Scientist: What surface does this 78-residue minibinder cover on its target, a bacterial KANL3/Tex30 alpha/beta hydrolase-like domain-containing protein?

The target is: MKLAARRRRVKLPGGGAVSAVVALPQRFRPGRTPAVLLAHGAGAGMSSPFVSFVHAELARAGYVAVKFNFPYAEARRRTPDPRPVLERCYRAVLDALAADRALLPPWIAIGGKSLGGRIASYLAVAGAPVGGVFFLGYPLHPAGKPDQLRADHLPSLPVPMLFVQGTRDALCDFERLREVLRGVPGAALHVVEGGDHSFRLPRRNGKPELTVWADIVGAVVRWLAALGA

The starting binder is: MKYKVEPGDSKEELFQKALKVLMERMKEAGLPITREEAEKLLNEAKPHVTIKNQEDFDDHIYAMVEIFVQAKDKEKRQ

Backbone model:
């Protein structure tokens, strides 16, 4: 099934602009179709295979799916901008989506891969008007330092959360995440057994990469459907 | 703190601290990075990073680690 897609330029506070791509579902209805905003991780951009797959499959599942570049990715750099720049960019894209008269989404969920999801969570803590936050590989701690958690803000998020998490992620000790989530009653967890930070499985598992990615999207879609219920 | 950011650290001093921390963290994580690889990542980032305090430094290290881990995960796919 062929999706309609529209490219957007989003102006940023303080100058410059970033690219976004809006994919519309087949049964798109302005004012009635919820939207999902998806950010990329460090070292990548919106056109990475994983982000592009999730983006397309969310639209096929019936959501207005939006992906975008952070400024550093727009400039073809791997090194992320400072956190305030990333937050302002994400917020500008969210505001542009919420104000788009051709779309008028009744609610918006935000999230992303790794860094992108973490930035989305800071928007939600700061009161951005979103229906939920999803994490595709939450970067809980620095590699090698599983006791230095980046989780203090998670109990304060005023919206439901979904964590899609591999059990072999070097940036997220799985048992530490489970402990953190016991203190976060609005959090759902979808486990990718054996998955690393890129959701790659050990060769022994035998699952094709796209089968794993489809499972991840399925979890996101089921979670989104619950938000709308 | 072994690699504390001090007032008055030069850009070169901060670079050398970041190099040592990055190599130490990746070794402790079981994903060792060579000095050459670490220097390449840090030099690529150098024109785009301003480190004013410990928080900026820690975020910089975190970003370098995430980029390297993602590169290693891609190598496993091939």
């Amino acid at each position: 099934m062929k999706l309609a897609a529209r490219r957007r330029r989003v102006k940023l506070p303080g100058g410059g602009a970033v690219s976004a791509v809006v994919a519309l579902p087949q049964r798109f209805r302005p004012g009635r179709t919820p939207a999902v905003l998806l950010a990329h991780g460090a070292g990548a951009g919106m056109s990475s295979p994983f982000v592009s797959f999730v983006h397309a499959e969310l639209a096929r599942a019936g959501y207005v799916a939006v992906k975008f570049n952070f400024p550093y990715a727009e400039a073809r750099r791997r090194t992320p901008d400072p956190r305030p720049v990333l937050e302002r960019c994400y917020r500008a894209v969210l505001d542009a989506l919420a104000a788009d008269r051709a779309l008028l989404p009744p609610w918006i969920a935000i999230g992303g891969k790794s860094l992108g999801g973490r930035i989305a969570s800071y928007l939600a803590v700061a009161g951005a008007p979103v229906g939920g936050v999803f994490f595709l590989g939450y970067p809980l701690h620095p590699a090698g330092k599983p006791d230095q958690l980046r989780a203090d803000h998670l109990p304060s998020l005023p919206v439901p959360m979904l964590f899609v998490q591999g059990t072999r992620d070097a940036l997220c000790d799985f048992e530490r995440l489970r402990e953190v989530l016991r203190g976060v009653p609005g959090a759902a967890l979808h486990v990718v057994e054996g998955g690393d930070h890129s959701f790659r499985l050990p060769r022994r598992n035998g699952k094709p990469e796209l089968t794993v990615w489809a499972d991840i999207v399925g979890a996101v879609v089921r979670w989104l459907a619950a938000l709308g219920a | 703190m072994k690699y504390k950011v001090e007032p008055g650290d030069s850009k070169e001093e901060l670079f050398q601290k970041a190099l040592k921390v990055l190599m130490e963290r990746m070794k402790e994580a079981g994903l060792p990075i060579t000095r050459e690889e670490a220097e390449k990542l840090l030099n690529e980032a150098k024109p785009h990073v301003t480190i004013k305090n410990q928080e900026d430094f820690d975020d910089h290290i975190y970003a370098m680690v995430e980029i390297f881990v993602q590169a290693k995960d891609k190598e496993k796919r091939q």

Colleague: Mostly loops. The binder's third helix lies across target Ala42, Ser114 and the loops around Pro142 and His197. Its second helix meets target Arg78 and Thr79, and its first reaches target Ala143 and Lys145. All the structures and binding effects we discuss are computed, not measured.

Scientist: Each round alters the best design so far, which we call the template. Should p.Asp73Glu be avoided?

Colleague: No, it is predicted to boost binding. On the third helix, Asp73 hydrogen-bonds to the side chain and backbone of target Ser198. Glutamate keeps those bonds and adds one to the backbone of target His197, while binder Gln70 gains a bond to target Lys113. The extra reach probably helps, even with the target's negative Asp196 still nearby. Glu73 joins the template.

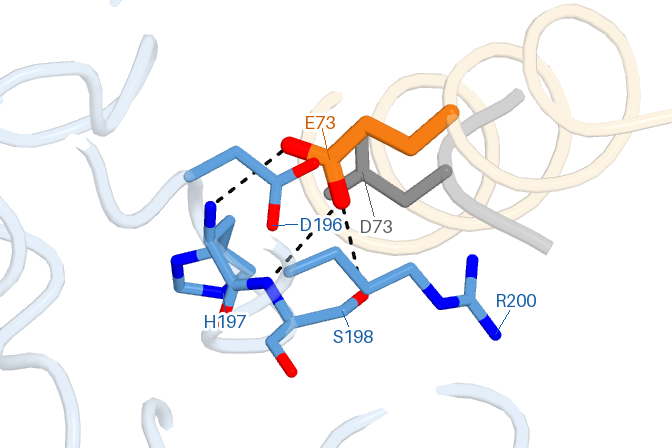
The p.Asp73Glu site, with the old side chain gray, the new one orange, and target Asp196, His197 and Ser198 blue. Only one of the repeated predictions is pictured each time, with dashes for its possible hydrogen bonds; some don't hold up in repeat predictions, and the text doesn't count them.

Scientist: What is the net effect of p.Tyr62Met?

Colleague: A large gain in predicted binding. Tyr62, on the third helix, rests against target His141, Pro142 and Arg150. Methionine keeps the first two and meets target Pro139 and Leu171. A flexible, nonpolar chain seems to fit this largely hydrophobic patch better than a rigid ring. Met62 is carried forward.

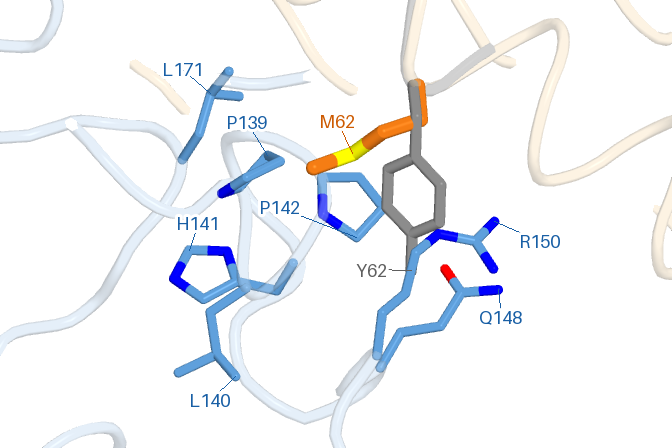
The p.Tyr62Met site with target Pro139, His141, Pro142, Arg150 and Leu171.

Scientist: Give me a verdict on p.Ile67Trp: tighter, looser or the same?

Colleague: Looser, in the prediction. Ile67, also on the third helix, sits against target Ala42, Gly43 and Thr79. Tryptophan trades Thr79 for target Arg78 and bonds to its backbone, but binder Gln70 loses its hydrogen bonds to target Ala42 and Lys113. The bulky ring may disturb its neighbours. The template keeps Ile67.

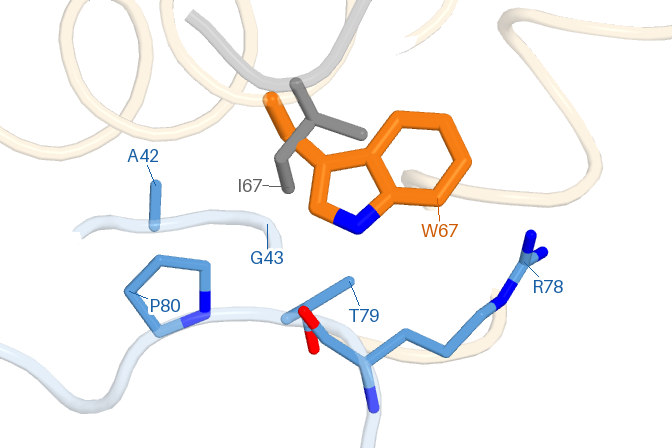
The p.Ile67Trp site with target Ala42, Gly43, Arg78 and Thr79.

Scientist: How would you categorise p.Val69Ile: affinity-enhancing, reducing or neutral?

Colleague: Affinity-reducing, as modelled. This third-helix side chain moves from target Ala170 to His197. Elsewhere, binder Ala29 loses touch with target Ala143, and binder Leu41 with target Arg78 and Thr79. Even one added carbon may change how the binder sits, and Val69 stays.

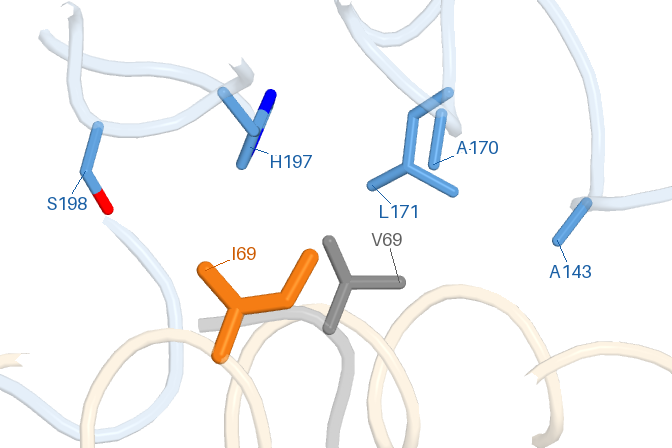
The p.Val69Ile site with target Ala170, Leu171 and His197.

Scientist: Does the binder hold the target better with p.Arg25Lys?

Colleague: No, predicted binding is about the same. Arg25, on the first helix, touches target Ala143 and the similarly charged Lys145. Lysine instead touches target Pro142 and forms a salt bridge with Asp147. That new pairing brings no clear benefit, so the template is unchanged.

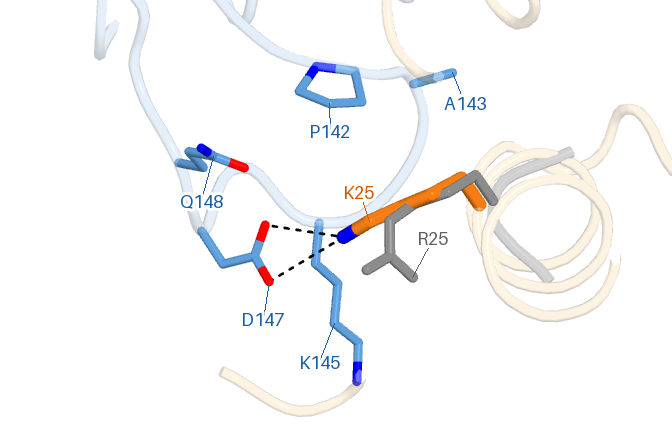
The p.Arg25Lys site with target Pro142, Ala143, Lys145 and Asp147.

Scientist: Should p.His48Gln + p.Met64Phe be avoided?

Colleague: Yes, predicted binding drops. Binder residue 48, in a loop, still touches target Arg77, and residue 64, on the third helix, still touches target Thr79. However, binder Leu41 and Ile67 both lose contact with Thr79. The phenyl ring might crowd that loop, but neither mutation can be blamed separately. Both are left behind.

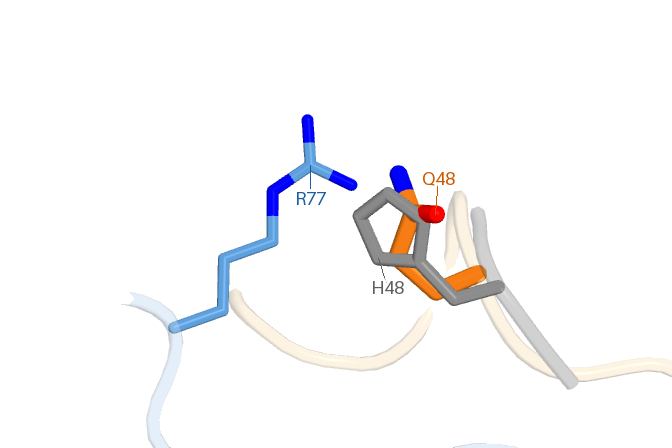
The p.His48Gln site with target Arg77.

Scientist: What is the net effect of putting p.Ala45Asn into the template?

Colleague: A large loss in computed binding. Ala45, on the second helix, lies against target Thr79. With asparagine, a hydrogen bond from the binder's backbone replaces that packing, and binder Leu41 comes away from target Arg78 and Thr79. I infer that there is room for little more than a methyl group here. Ala45 remains.

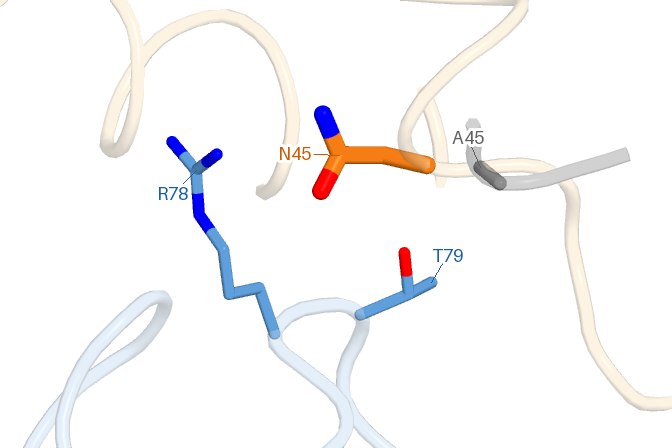
The p.Ala45Asn site with target Arg78 and Thr79, the old binder laid onto the new pose.

Scientist: Is binding tighter, looser or the same with p.Arg25Asp?

Colleague: About the same, by prediction. Aspartate gives up arginine's contact with target Ala143 and turns the like-charge encounter with target Lys145 into a salt bridge. That sounds favourable, but water competes for charged groups, which may leave little net gain. The template keeps Arg25.

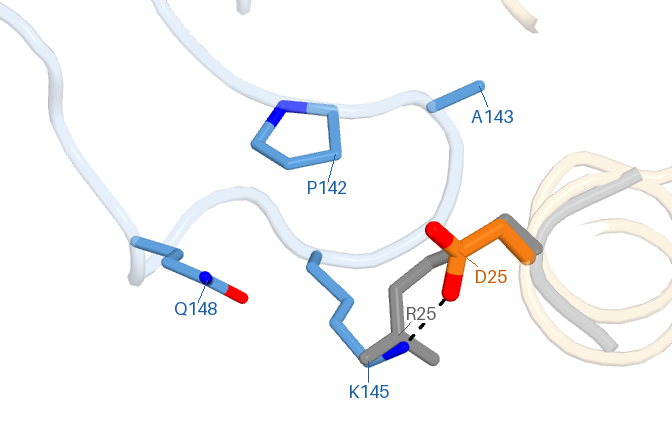
The p.Arg25Asp site with target Pro142, Ala143 and Lys145.

Scientist: Which category fits p.Met62Gln + p.Gln70Ala?

Colleague: It is predicted to be affinity-reducing. Gln62 hydrogen-bonds to target Arg150 but abandons methionine's contacts with target Pro139, His141, Pro142 and Leu171. Further along the third helix, Ala70 only grazes target Ser198, whereas glutamine bonds to target Lys113 and the Ala42 backbone. Either loss could matter, and this round cannot separate them. Neither mutation is kept.

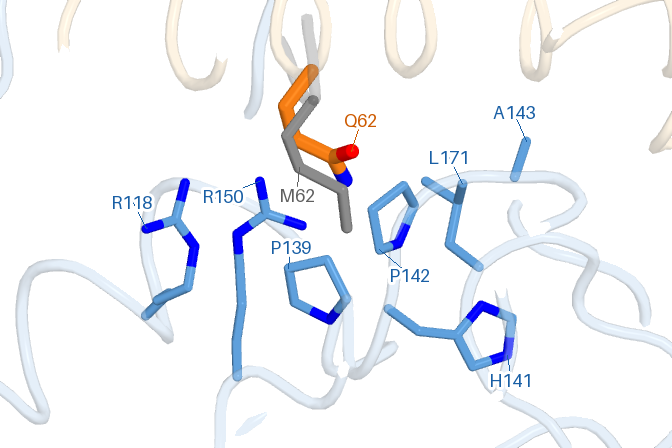
The p.Met62Gln site with target Pro139, His141, Pro142, Arg150 and Leu171.

Scientist: Does p.Glu66Leu make it bind better?

Colleague: No, it is expected to bind far worse. Glu66, in the middle of the third helix, hydrogen-bonds to target Ser114 and the backbone of Ala42. Leucine still touches target Ala42 and Leu171 and adds His197, but its side chain can make neither bond. It probably covers polar groups without giving them a partner. Glu66 stays.

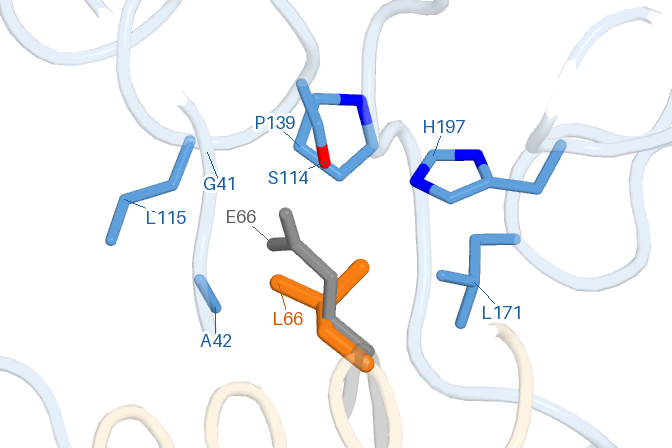
The p.Glu66Leu site with target Ala42, Ser114, Leu171 and His197.

Scientist: Is p.Lys74Arg one to avoid?

Colleague: Not necessarily; it is predicted to be neutral. Near the end of the third helix, either side chain only brushes target Arg200. The charge is unchanged and no new contact forms, so the template stands.

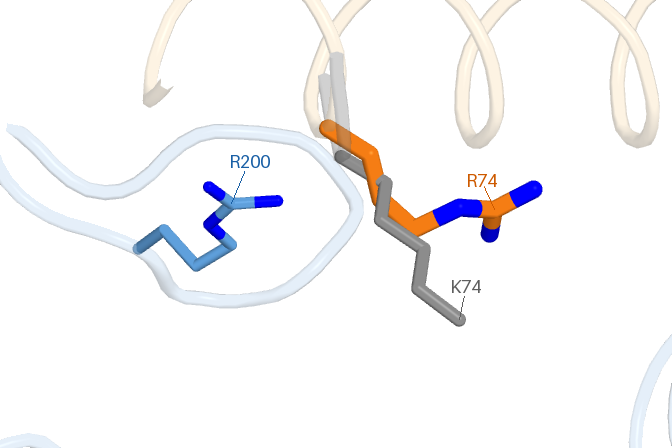
The p.Lys74Arg site with target Arg200.

Scientist: What does p.Ala45His do to binding on balance?

Colleague: It gives a large predicted loss. Alanine nestles against target Thr79, but the histidine variant cannot be placed reliably, so its contacts offer no explanation. Together with the asparagine result, it suggests that this position needs to stay small. The template keeps alanine.

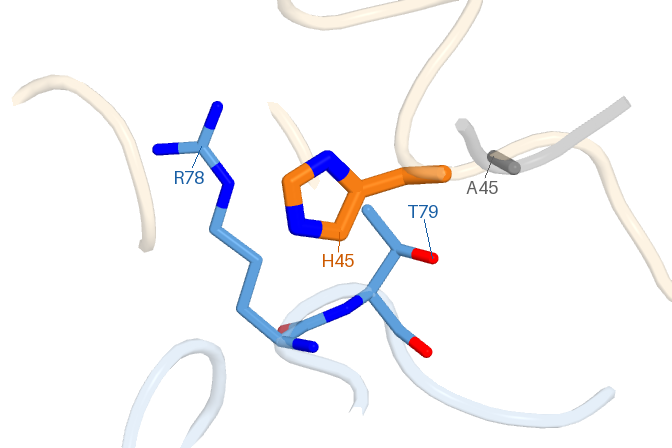
The p.Ala45His site with target Arg78 and Thr79, the variant laid onto the earlier design's pose.

Scientist: What is your verdict on p.Arg25Asp + p.Val65Gln?

Colleague: Tighter, as computed. Asp25 again forms a salt bridge with target Lys145. On the third helix, Val65 simply touches target Ala143, whereas glutamine also bonds to that residue's backbone and reaches target Pro142. Since p.Arg25Asp alone is neutral on the same template, Gln65 probably makes the difference, though it may depend on Asp25. Both enter the template.

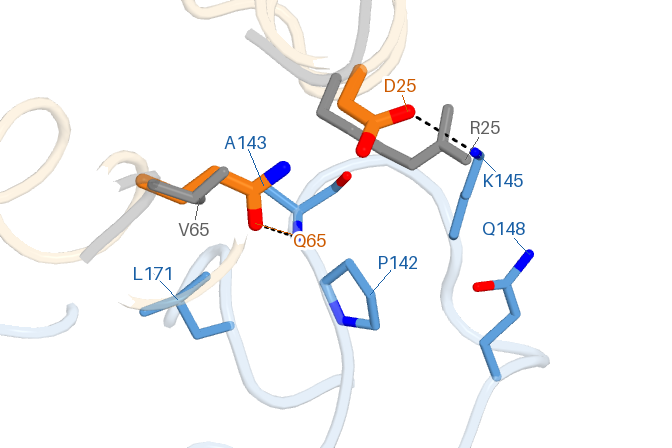
The p.Arg25Asp + p.Val65Gln sites with target Pro142, Ala143 and Lys145.

Scientist: Is p.Ala29Ser affinity-enhancing, reducing or neutral?

Colleague: Affinity-neutral in the model. At this first-helix position, both residues lean on target Ala143, and serine's hydroxyl finds no hydrogen bond across the interface. Ala29 is retained.

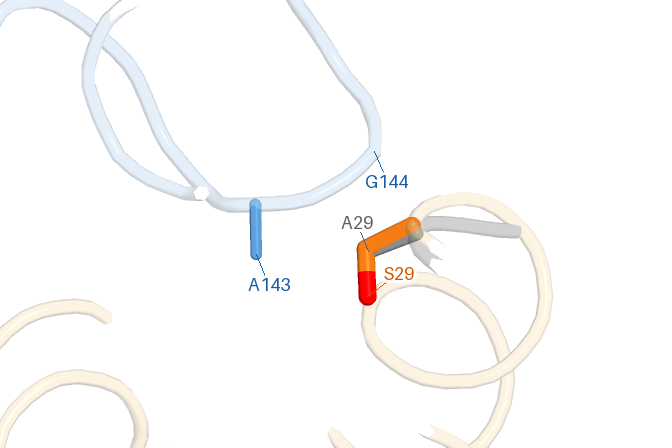
The p.Ala29Ser site with target Ala143 and Gly144.

Scientist: Is binding better with p.Gln65Tyr + p.Gln70Asp?

Colleague: No, it is predicted to be about the same. Tyr65 loses the bond to the backbone of target Ala143 but adds contact with target Leu171. Asp70 exchanges the bonds to target Ala42 and Lys113 for one to target Ser198 and a salt bridge with Arg200. Gains and losses may cancel, although the separate effects are unknown. The template stays as it is.

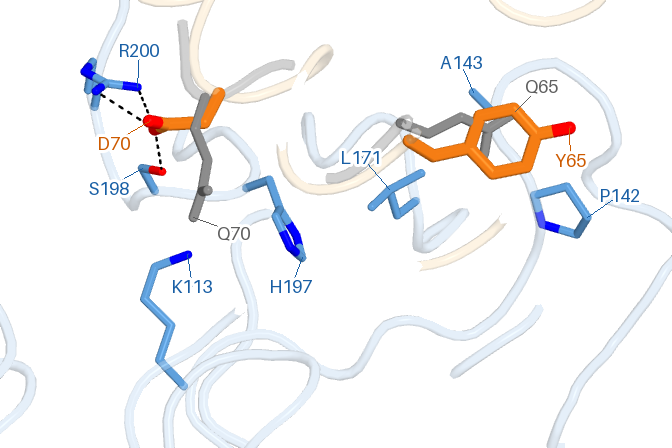
The p.Gln65Tyr + p.Gln70Asp sites with target Lys113, Ala143, Leu171, Ser198 and Arg200.

Scientist: Which design comes out best overall?

Colleague: The one carrying p.Arg25Asp + p.Tyr62Met + p.Val65Gln + p.Asp73Glu. It is predicted to bind far better than the start, and its interface is modelled with confidence.

Its sequence is: MKYKVEPGDSKEELFQKALKVLMEDMKEAGLPITREEAEKLLNEAKPHVTIKNQEDFDDHIMAMQEIFVQAKEKEKRQ

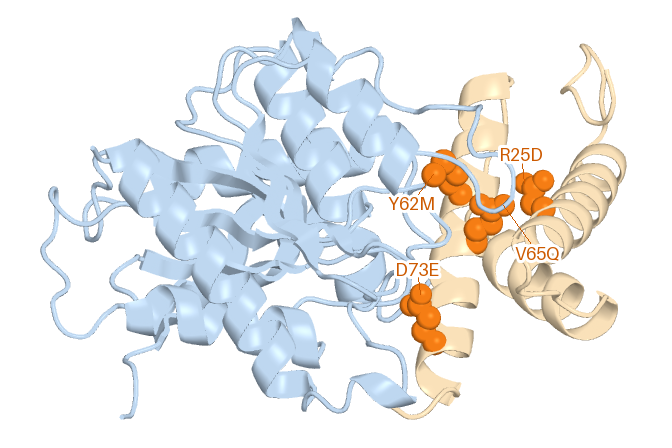
The whole final complex, with the target pale blue, the binder pale orange, and side chains that differ from the start as orange spheres.

Scientist: So what does this target want from a binder?

Colleague: The predictions favour an interface carried by the binder's third helix, with polar side chains long enough to reach the backbone of the target's loops. Binder Glu66 bonds to target Ala42 and Ser114, Glu73 to target His197 and Ser198, and Gln65 to target Ala143. Gln70 bonds to target Ala42 and Lys113, though tyrosine at 65 paired with aspartate at 70 does about as well. Between these, the predictions favour nonpolar residues of modest size: flexible Met62 against the target's prolines, isoleucine rather than tryptophan at 67, and valine rather than isoleucine at 69.

The changes tried singly at binder positions 25, 29 and 74 matter little, even when they add a salt bridge. The ones most worth avoiding, by these predictions, are enlarging Ala45 where the second helix meets target Thr79, and giving up the hydrogen bonds of binder Glu66 for hydrophobic contact.